The starting design is a 94-residue minibinder against a DUF1292 domain-containing protein from Coprobacillaceae.

Target sequence, possibly one domain of the protein: MKDTFVLDVDGEEVTCEVILGFTDDATGKEYIIYTDNSSDEDDQLNIYASQVDPKDADNILPIETEEEYAFVQEVLDSMMSEEE

Starting design: SNKVKLLEREEKDGRIFLRVQAEDGSRFLLEISKISKNHIKTAVYLDINGVLKPLGEIIYLNGRWYAVMSGESDEYYKKIFSELRHFVKEFLAQ

Backbone model:
């Protein structure tokens, strides 16, 4: 079940849908995988991964470290393998 | 149209590595893994003079393509991943 949220991109509101929310138990950091429902001319769906701001649940932050990227990539790989 | 130029190709341990250049001069390393007939993952790295920064993945799964980008929605990276996906699709069709 997807939740939605709004981002401000260059002064324009973009409605986004959460595909998956999850927490890294080792760090307590929360992440989301989401889409802005955009796609290219061949219907490639654009998906993003970000950290949820611990100070503001309506705000997202970039993933900054290789360790964070590796953890999020493992969750993504698991999610995509279930969709096979 | 395909706006991405192949610079170098290498195959190693069952994976395909492609070094490519976009029209704006940016260079990327693409690591293609064929997980199954219906599941192909391409890891995308920005290549700055040999230093690789992971940017995300281009995934083919059950007839549909996905661009997975680290960070927020960004019009530049949307365009880049679209061009890279198009290149990967054409490369795999050969």
């Amino acid at each position: 079940m997807k939740d939605t949220f709004v981002l401000d991109v260059d002064g324009e509101e973009v409605t986004c849908e959460v595909i998956l929310g999850f927490t890294d138990d080792a760090t307590g950091k929360e992440y989301i995988i989401y889409t802005d429902n955009s796609s290219d001319e061949d219907d490639q769906l654009n998906i993003y991964a970000s950290q949820v701001d611990p100070k503001d649940a309506d705000n997202i932050l970039p993933i900054e470290t290789e360790e964070e990227y590796a953890f999020v990539q493992e969750v993504l790989d698991s999610m995509m393998s279930e969709e096979e | 149209s395909n706006k991405v130029k192949l610079l170098e190709r290498e195959e190693k341990d069952g994976r395909i590595f492609l070094r490519v250049q976009a029209e704006d001069g940016s260079r990327f390393l693409l690591e293609i893994s064929k997980i199954s007939k219906n599941h192909i993952k391409t890891a995308v790295y920005l290549d700055i003079n040999g230093v690789l920064k992971p940017l995300g993945e281009i995934i083919y799964l059950n007839g549909r393509w996905y661009a997975v980008m680290s960070g927020e929605s960004d019009e530049y990276y949307k365009k880049i991943f679209s061009e890279l996906r198009h290149f990967v699709k054409e490369f795999l069709a050969q």

All structures and binding outcomes here are computed, and none has been measured.

The binder's sixth strand and the following loop, W65 to G71, pair backbone to backbone with target L45, I47 and A49. Binder P54, I59, L61, Y66 and V68 rest against a helical target surface that includes Y69, L76 and M80. From the binder's helix, K78 and R85 form salt bridges with an acidic target loop carrying D36, D40 and D42. Each variant is made from the working design, the best so far, and compared with it.

How does A67D look for binding?

Prediction: Very promising, with a large improvement. Binder position 67 keeps its strand pairing, and where alanine only rested against target Q44, aspartate hydrogen-bonds to it. Binder W65 gains a backbone bond to target D43, and binder R85 and K89 gain salt bridges to target E41, though a few packing contacts go. This polar network plausibly explains the gain. A67D joins the working design.

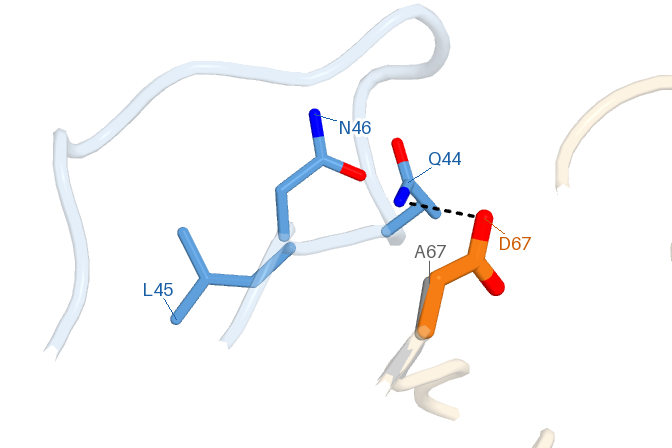
A67D, with the old side chain gray, the new one orange, and target Q44, L45 and N46 blue. These views use one predicted model apiece and draw its polar contacts as dashes; the text goes by what most predictions agree on, which may be fewer bonds.

Does I59G/R64Y affect how the binder binds the target?

Prediction: It seems to: binding weakens greatly, and no reliable pose emerges. On the fifth strand, binder I59 covered target L76 and M80, while R64 on the sixth only grazed target residues 43 to 45. Glycine removes that hydrophobic cover and may loosen the strand, but the two changes cannot be judged separately.

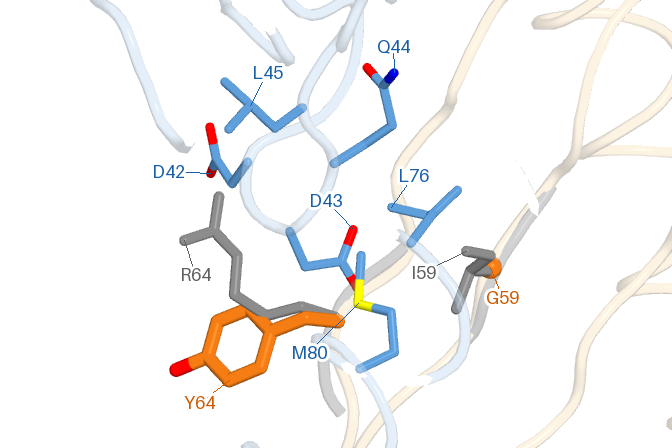
I59G/R64Y laid onto the working design's pose, with target D42, Q44, L76 and M80.

Does Y66L/S70F render the binder less effective at binding the target?

Prediction: Yes, far less effective, with no dependable placement. Both positions lie on the binder's pairing strand, where Y66 touched target L45, I47 and M80, and S70 touched target Y69. Either the lost ring at 66 or the added bulk at 70 could be responsible.

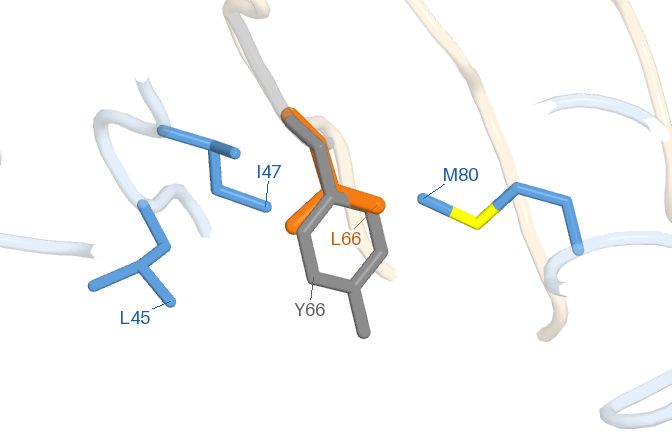
Y66L laid onto the working design's pose, with target L45, I47 and M80.

How does P54M/E72L look for binding?

Prediction: Poor; binding deteriorates sharply and the pose becomes uncertain. Binder P54 lay against target E66 and Y69, while the binder's loop residue E72 only brushed target Y34 and Y48. Losing proline's rigidity or a surface charge might matter, but neither is isolated.

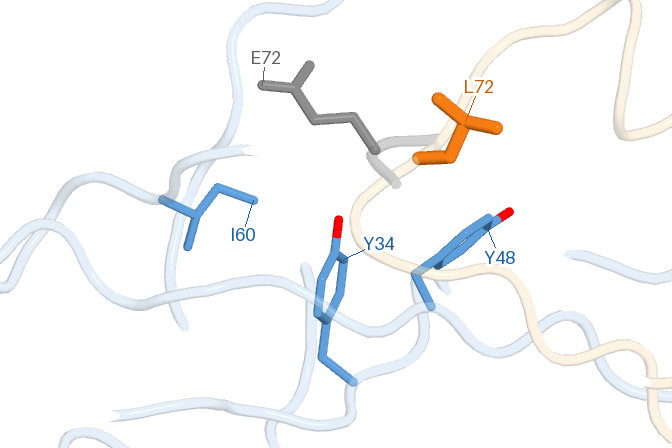
E72L laid onto the working design's pose, with target Y34, Y48 and I60.

Does K41Y/P54F alter how the binder holds the target?

Prediction: Apparently so: binding is much weaker, with no settled arrangement. K41, on the binder's fourth strand, formed a salt bridge with target D77 that tyrosine cannot reproduce. Phenylalanine also puts a large ring where compact P54 met target E66 and Y69. Either could hurt.

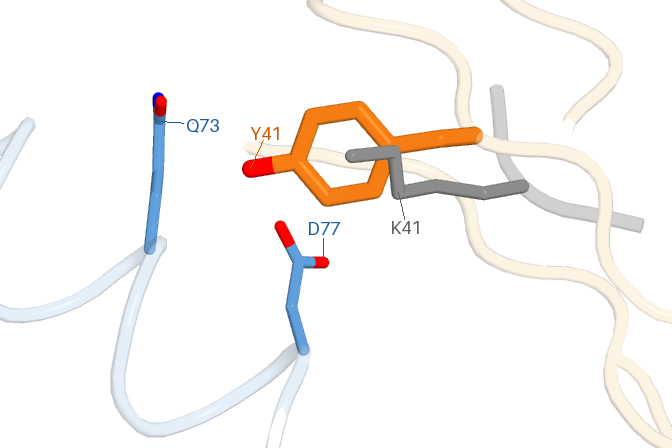
K41Y with target Q73 and D77.

Does Y66V make the binder less effective?

Prediction: Yes, much less. The binder adopts a different pose, with V66 against target F22, F71 and V75 instead of L45, I47 and M80. Valine suits a strand, but it is probably too short to span the target's strand and helix as tyrosine does.

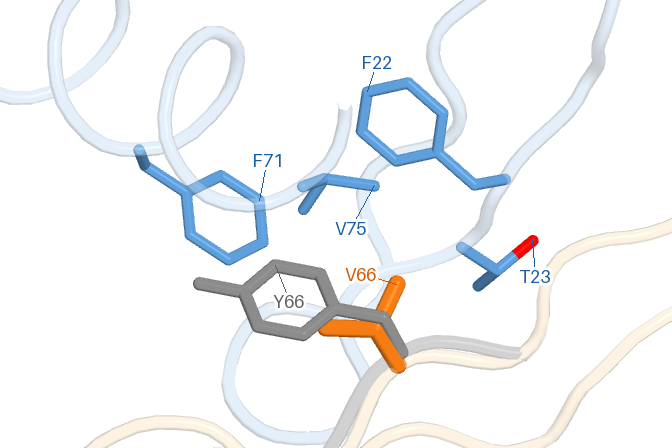
Y66V with the old binder laid onto the new pose, beside target F22, T23, F71 and V75.

What is the outlook for binding with K89T?

Prediction: Poor; binding falls steeply. On the binder's helix, K89 formed a salt bridge with target E41, whereas threonine finds no lasting partner. Binder L61 also loses contact with target E83. The acidic loop appears to favor a long, positive side chain here.

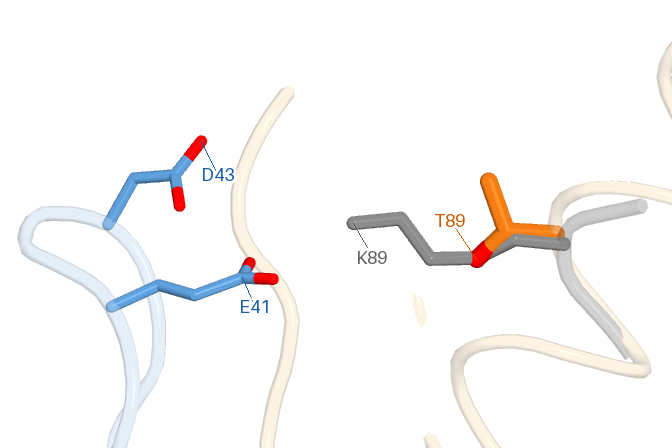
K89T with target E41 and D43.

Does R64F influence binding?

Prediction: It seems to: binding weakens greatly. Binder R64 hardly touched the target, but phenylalanine settles against target I47 and M80 and the pose shifts. Binder I59 and L61 find new contacts, while binder S36 and H39 lose hydrogen bonds to target E84. The added packing may draw the binder out of a better arrangement.

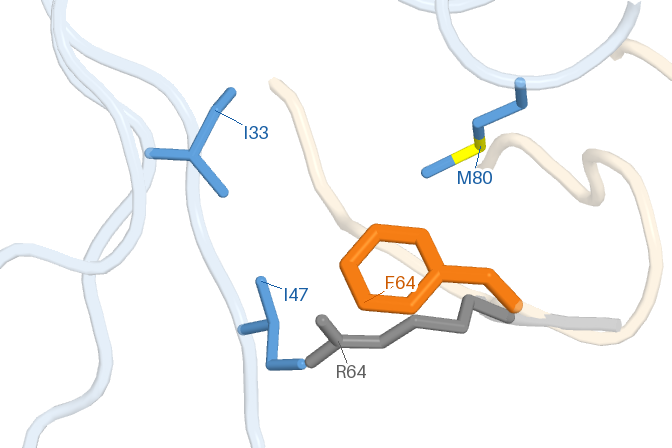
R64F with the old binder laid onto the new pose, beside target I33, I47 and M80.

Does R64V/G71Y leave the binder less effective?

Prediction: Yes, by a wide margin, and no trustworthy pose remains. Binder G71 made a backbone bond to target A49 at the end of the strand pairing, where tyrosine may not fit. Yet replacing the lightly engaged R64 was costly on its own with phenylalanine, so valine may share the blame.

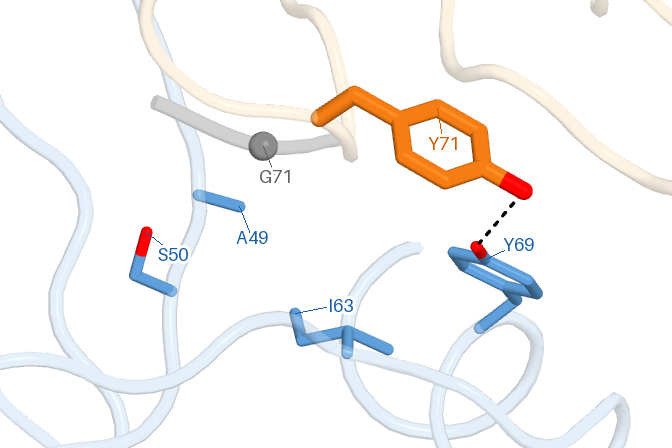
G71Y with target A49, S50, I63 and Y69.

How does D67E look for binding?

Prediction: Poor; binding deteriorates severely and the binder cannot be placed reliably. Binder D67 hydrogen-bonded to target Q44 from the middle of the paired strand. Glutamate keeps the charge but adds a methylene group, so this site probably needs a short side chain, as both alanine and aspartate are.

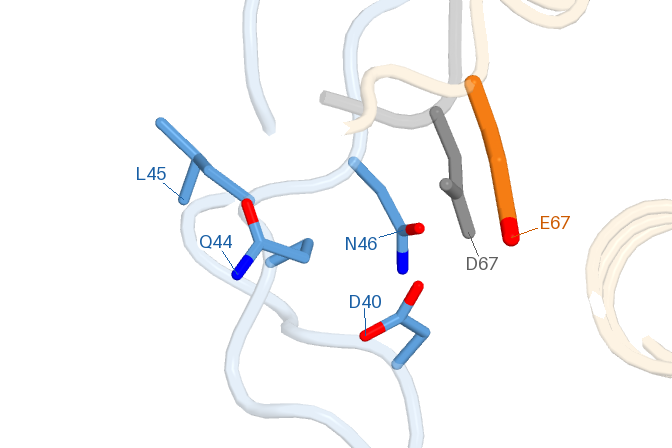
D67E with target D40, Q44, L45 and N46.

Does E57H affect how the binder binds?

Prediction: It seems to: binding is far weaker. On the binder's fifth strand, histidine keeps glutamate's hydrogen bond and packing with target Q73 and removes a negative charge near target D77, so local contacts do not explain the result. Losses elsewhere may contribute: binder H39, P54 and G56 give up contacts with target M80, E66 and Y69, respectively.

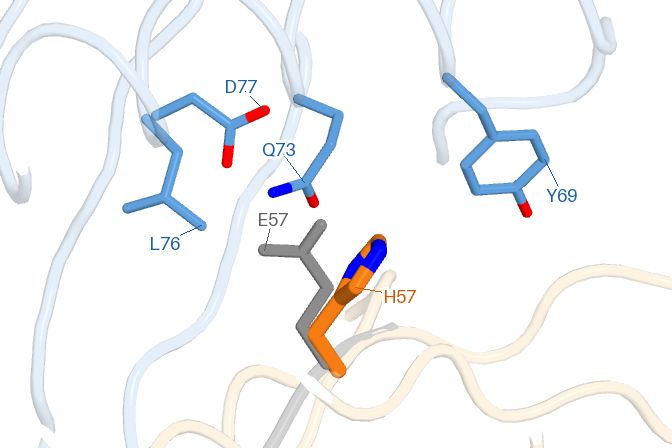
E57H with target Y69, Q73, L76 and D77.

Does V68I/M69E render the binder less effective?

Prediction: Yes, far less, with no well-defined pose. In the pairing strand, binder V68 contacted target I47 and L76, and binder M69 lay across target N46 and Y48. Glutamate may be a poor substitute for methionine against an aromatic ring, though isoleucine's extra bulk cannot be excluded.

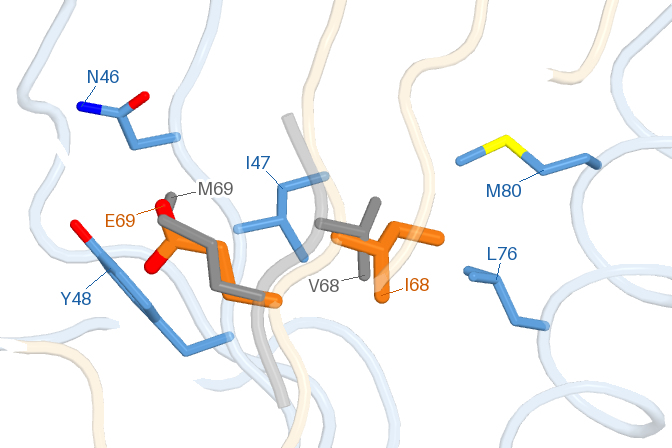
V68I/M69E laid onto the working design's pose, with target N46, I47, Y48, L76 and M80.

How does binding fare with G63I?

Prediction: Poorly; it drops sharply and the pose is unresolved. Binder G63 sits in the turn before the pairing strand and only skimmed target D43, so contacts explain little. The turn may need backbone angles that glycine adopts easily and branched isoleucine resists.

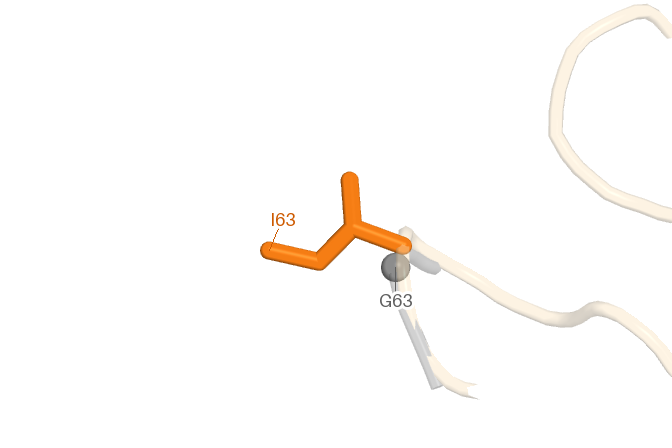
G63I laid onto the working design's pose, with no target residue near enough to draw.

Does R85I have an effect on binding?

Prediction: It appears to: binding weakens greatly, leaving no convincing pose. From the binder's helix, R85 formed salt bridges with target D40 and E41 and leaned on target Q44. Isoleucine has neither the charge nor the reach, which probably releases the acidic loop.

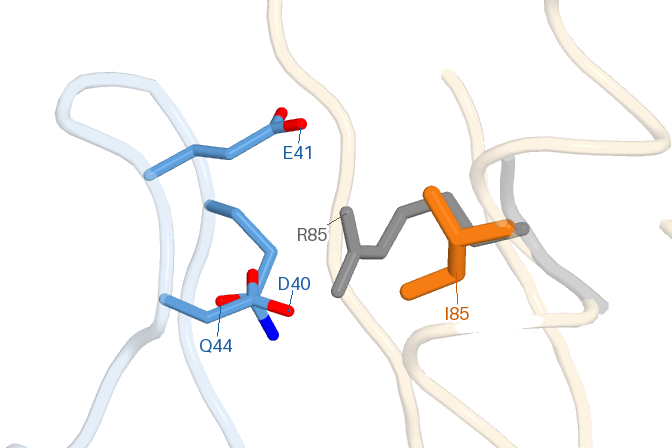
R85I laid onto the working design's pose, with target D40, E41 and Q44.

Does P54S/L61Y make the binder less effective?

Prediction: Yes, much less. Binder S54 still touches target Y69 and trades packing against target E66 for a backbone hydrogen bond. Binder Y61 bonds to the backbone of target M80 and E84 but drops leucine's contact with E83, and binder S36 and H39 lose their hold on E84. The new bonds may not repay these losses, and neither change is tested alone.

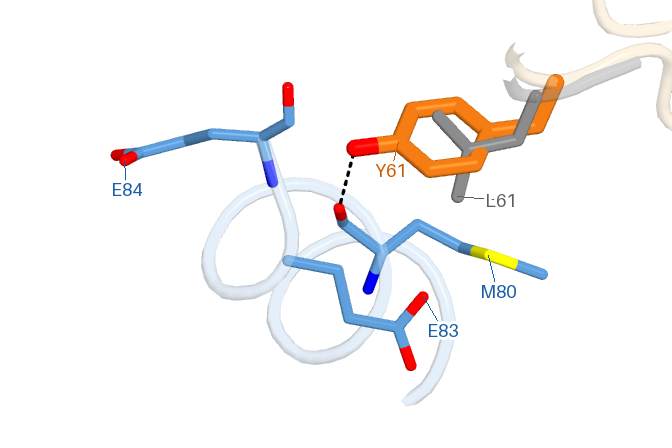
L61Y with target M80, E83 and E84.

How does S70F/S73P look for binding?

Prediction: Promising: binding improves. Binder F70 reaches target Q73 as well as Y69. In the following loop, binder P73 touches target L7, D36 and Y48, where serine met only Y48. Binder E57 gains contact with target L76, while binder P54 and G56 lose contacts with target E66 and Y69. Broader packing and a stiffer loop could both help, so the credit cannot be divided. That F70 is tolerated here points toward Y66L as the trouble in Y66L/S70F. Both S70F and S73P join the working design.

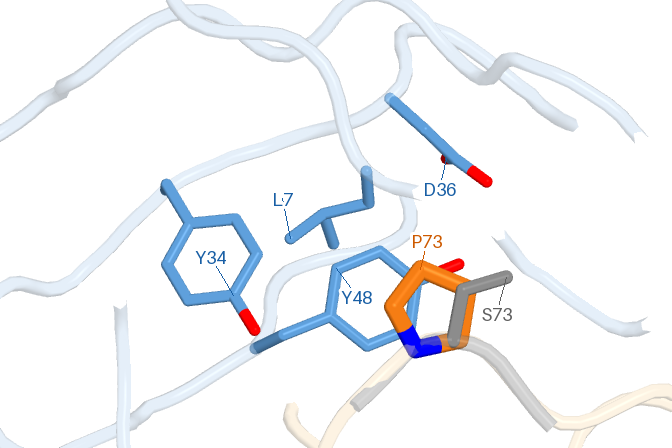
S73P with target L7, Y34, D36 and Y48.

Does V68L/E72D affect how the binder binds the target?

Prediction: It doesn't appear to. Binder L68 keeps valine's contacts with target I47 and L76 and adds I33, while binder position 72 stays acidic and peripheral. Packing gained by binder F70 and P73 may be offset by losses at binder E57 and L61. Neither change is carried forward.

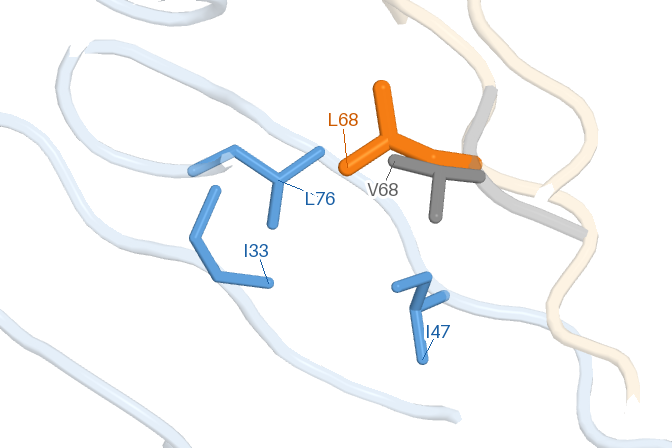
V68L with target I33, I47 and L76.

The best design overall is A67D/S70F/S73P, predicted to bind far better than the start, with a confidently modelled interface: SNKVKLLEREEKDGRIFLRVQAEDGSRFLLEISKISKNHIKTAVYLDINGVLKPLGEIIYLNGRWYDVMFGEPDEYYKKIFSELRHFVKEFLAQ

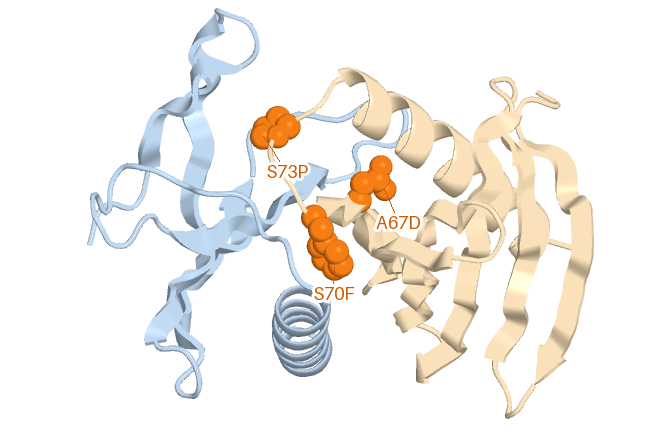
The whole final complex, with the target pale blue, the binder pale orange, and side chains that differ from the start as orange spheres.

The predictions favor a binder that pairs a strand with target L45, I47 and A49. Along that strand they prefer a large aromatic at binder position 66, a medium aliphatic at 68 and short aspartate at 67, although aspartate's bond to target Q44 is absent from the final model. Phenylalanine at 70 together with proline at 73 extends the packing. Binder I59, L61 and M69 supply hydrophobic cover for target L76, M80 and Y48, though none is tested alone.

Around this core, the models favor long, positive side chains at binder 85 and 89, facing target D40 to D42. They also prefer glutamate to histidine at binder 57, and the best design retains polar links from binder K41 to target D77 and from binder S36 and H39 to target E84.

The predictions argue against shrinking binder Y66, lengthening D67, removing the charges at 85 and 89, putting a branched residue in the glycine turn at 63, or placing a hydrophobic side chain at 64, where new contacts can come with a shifted pose.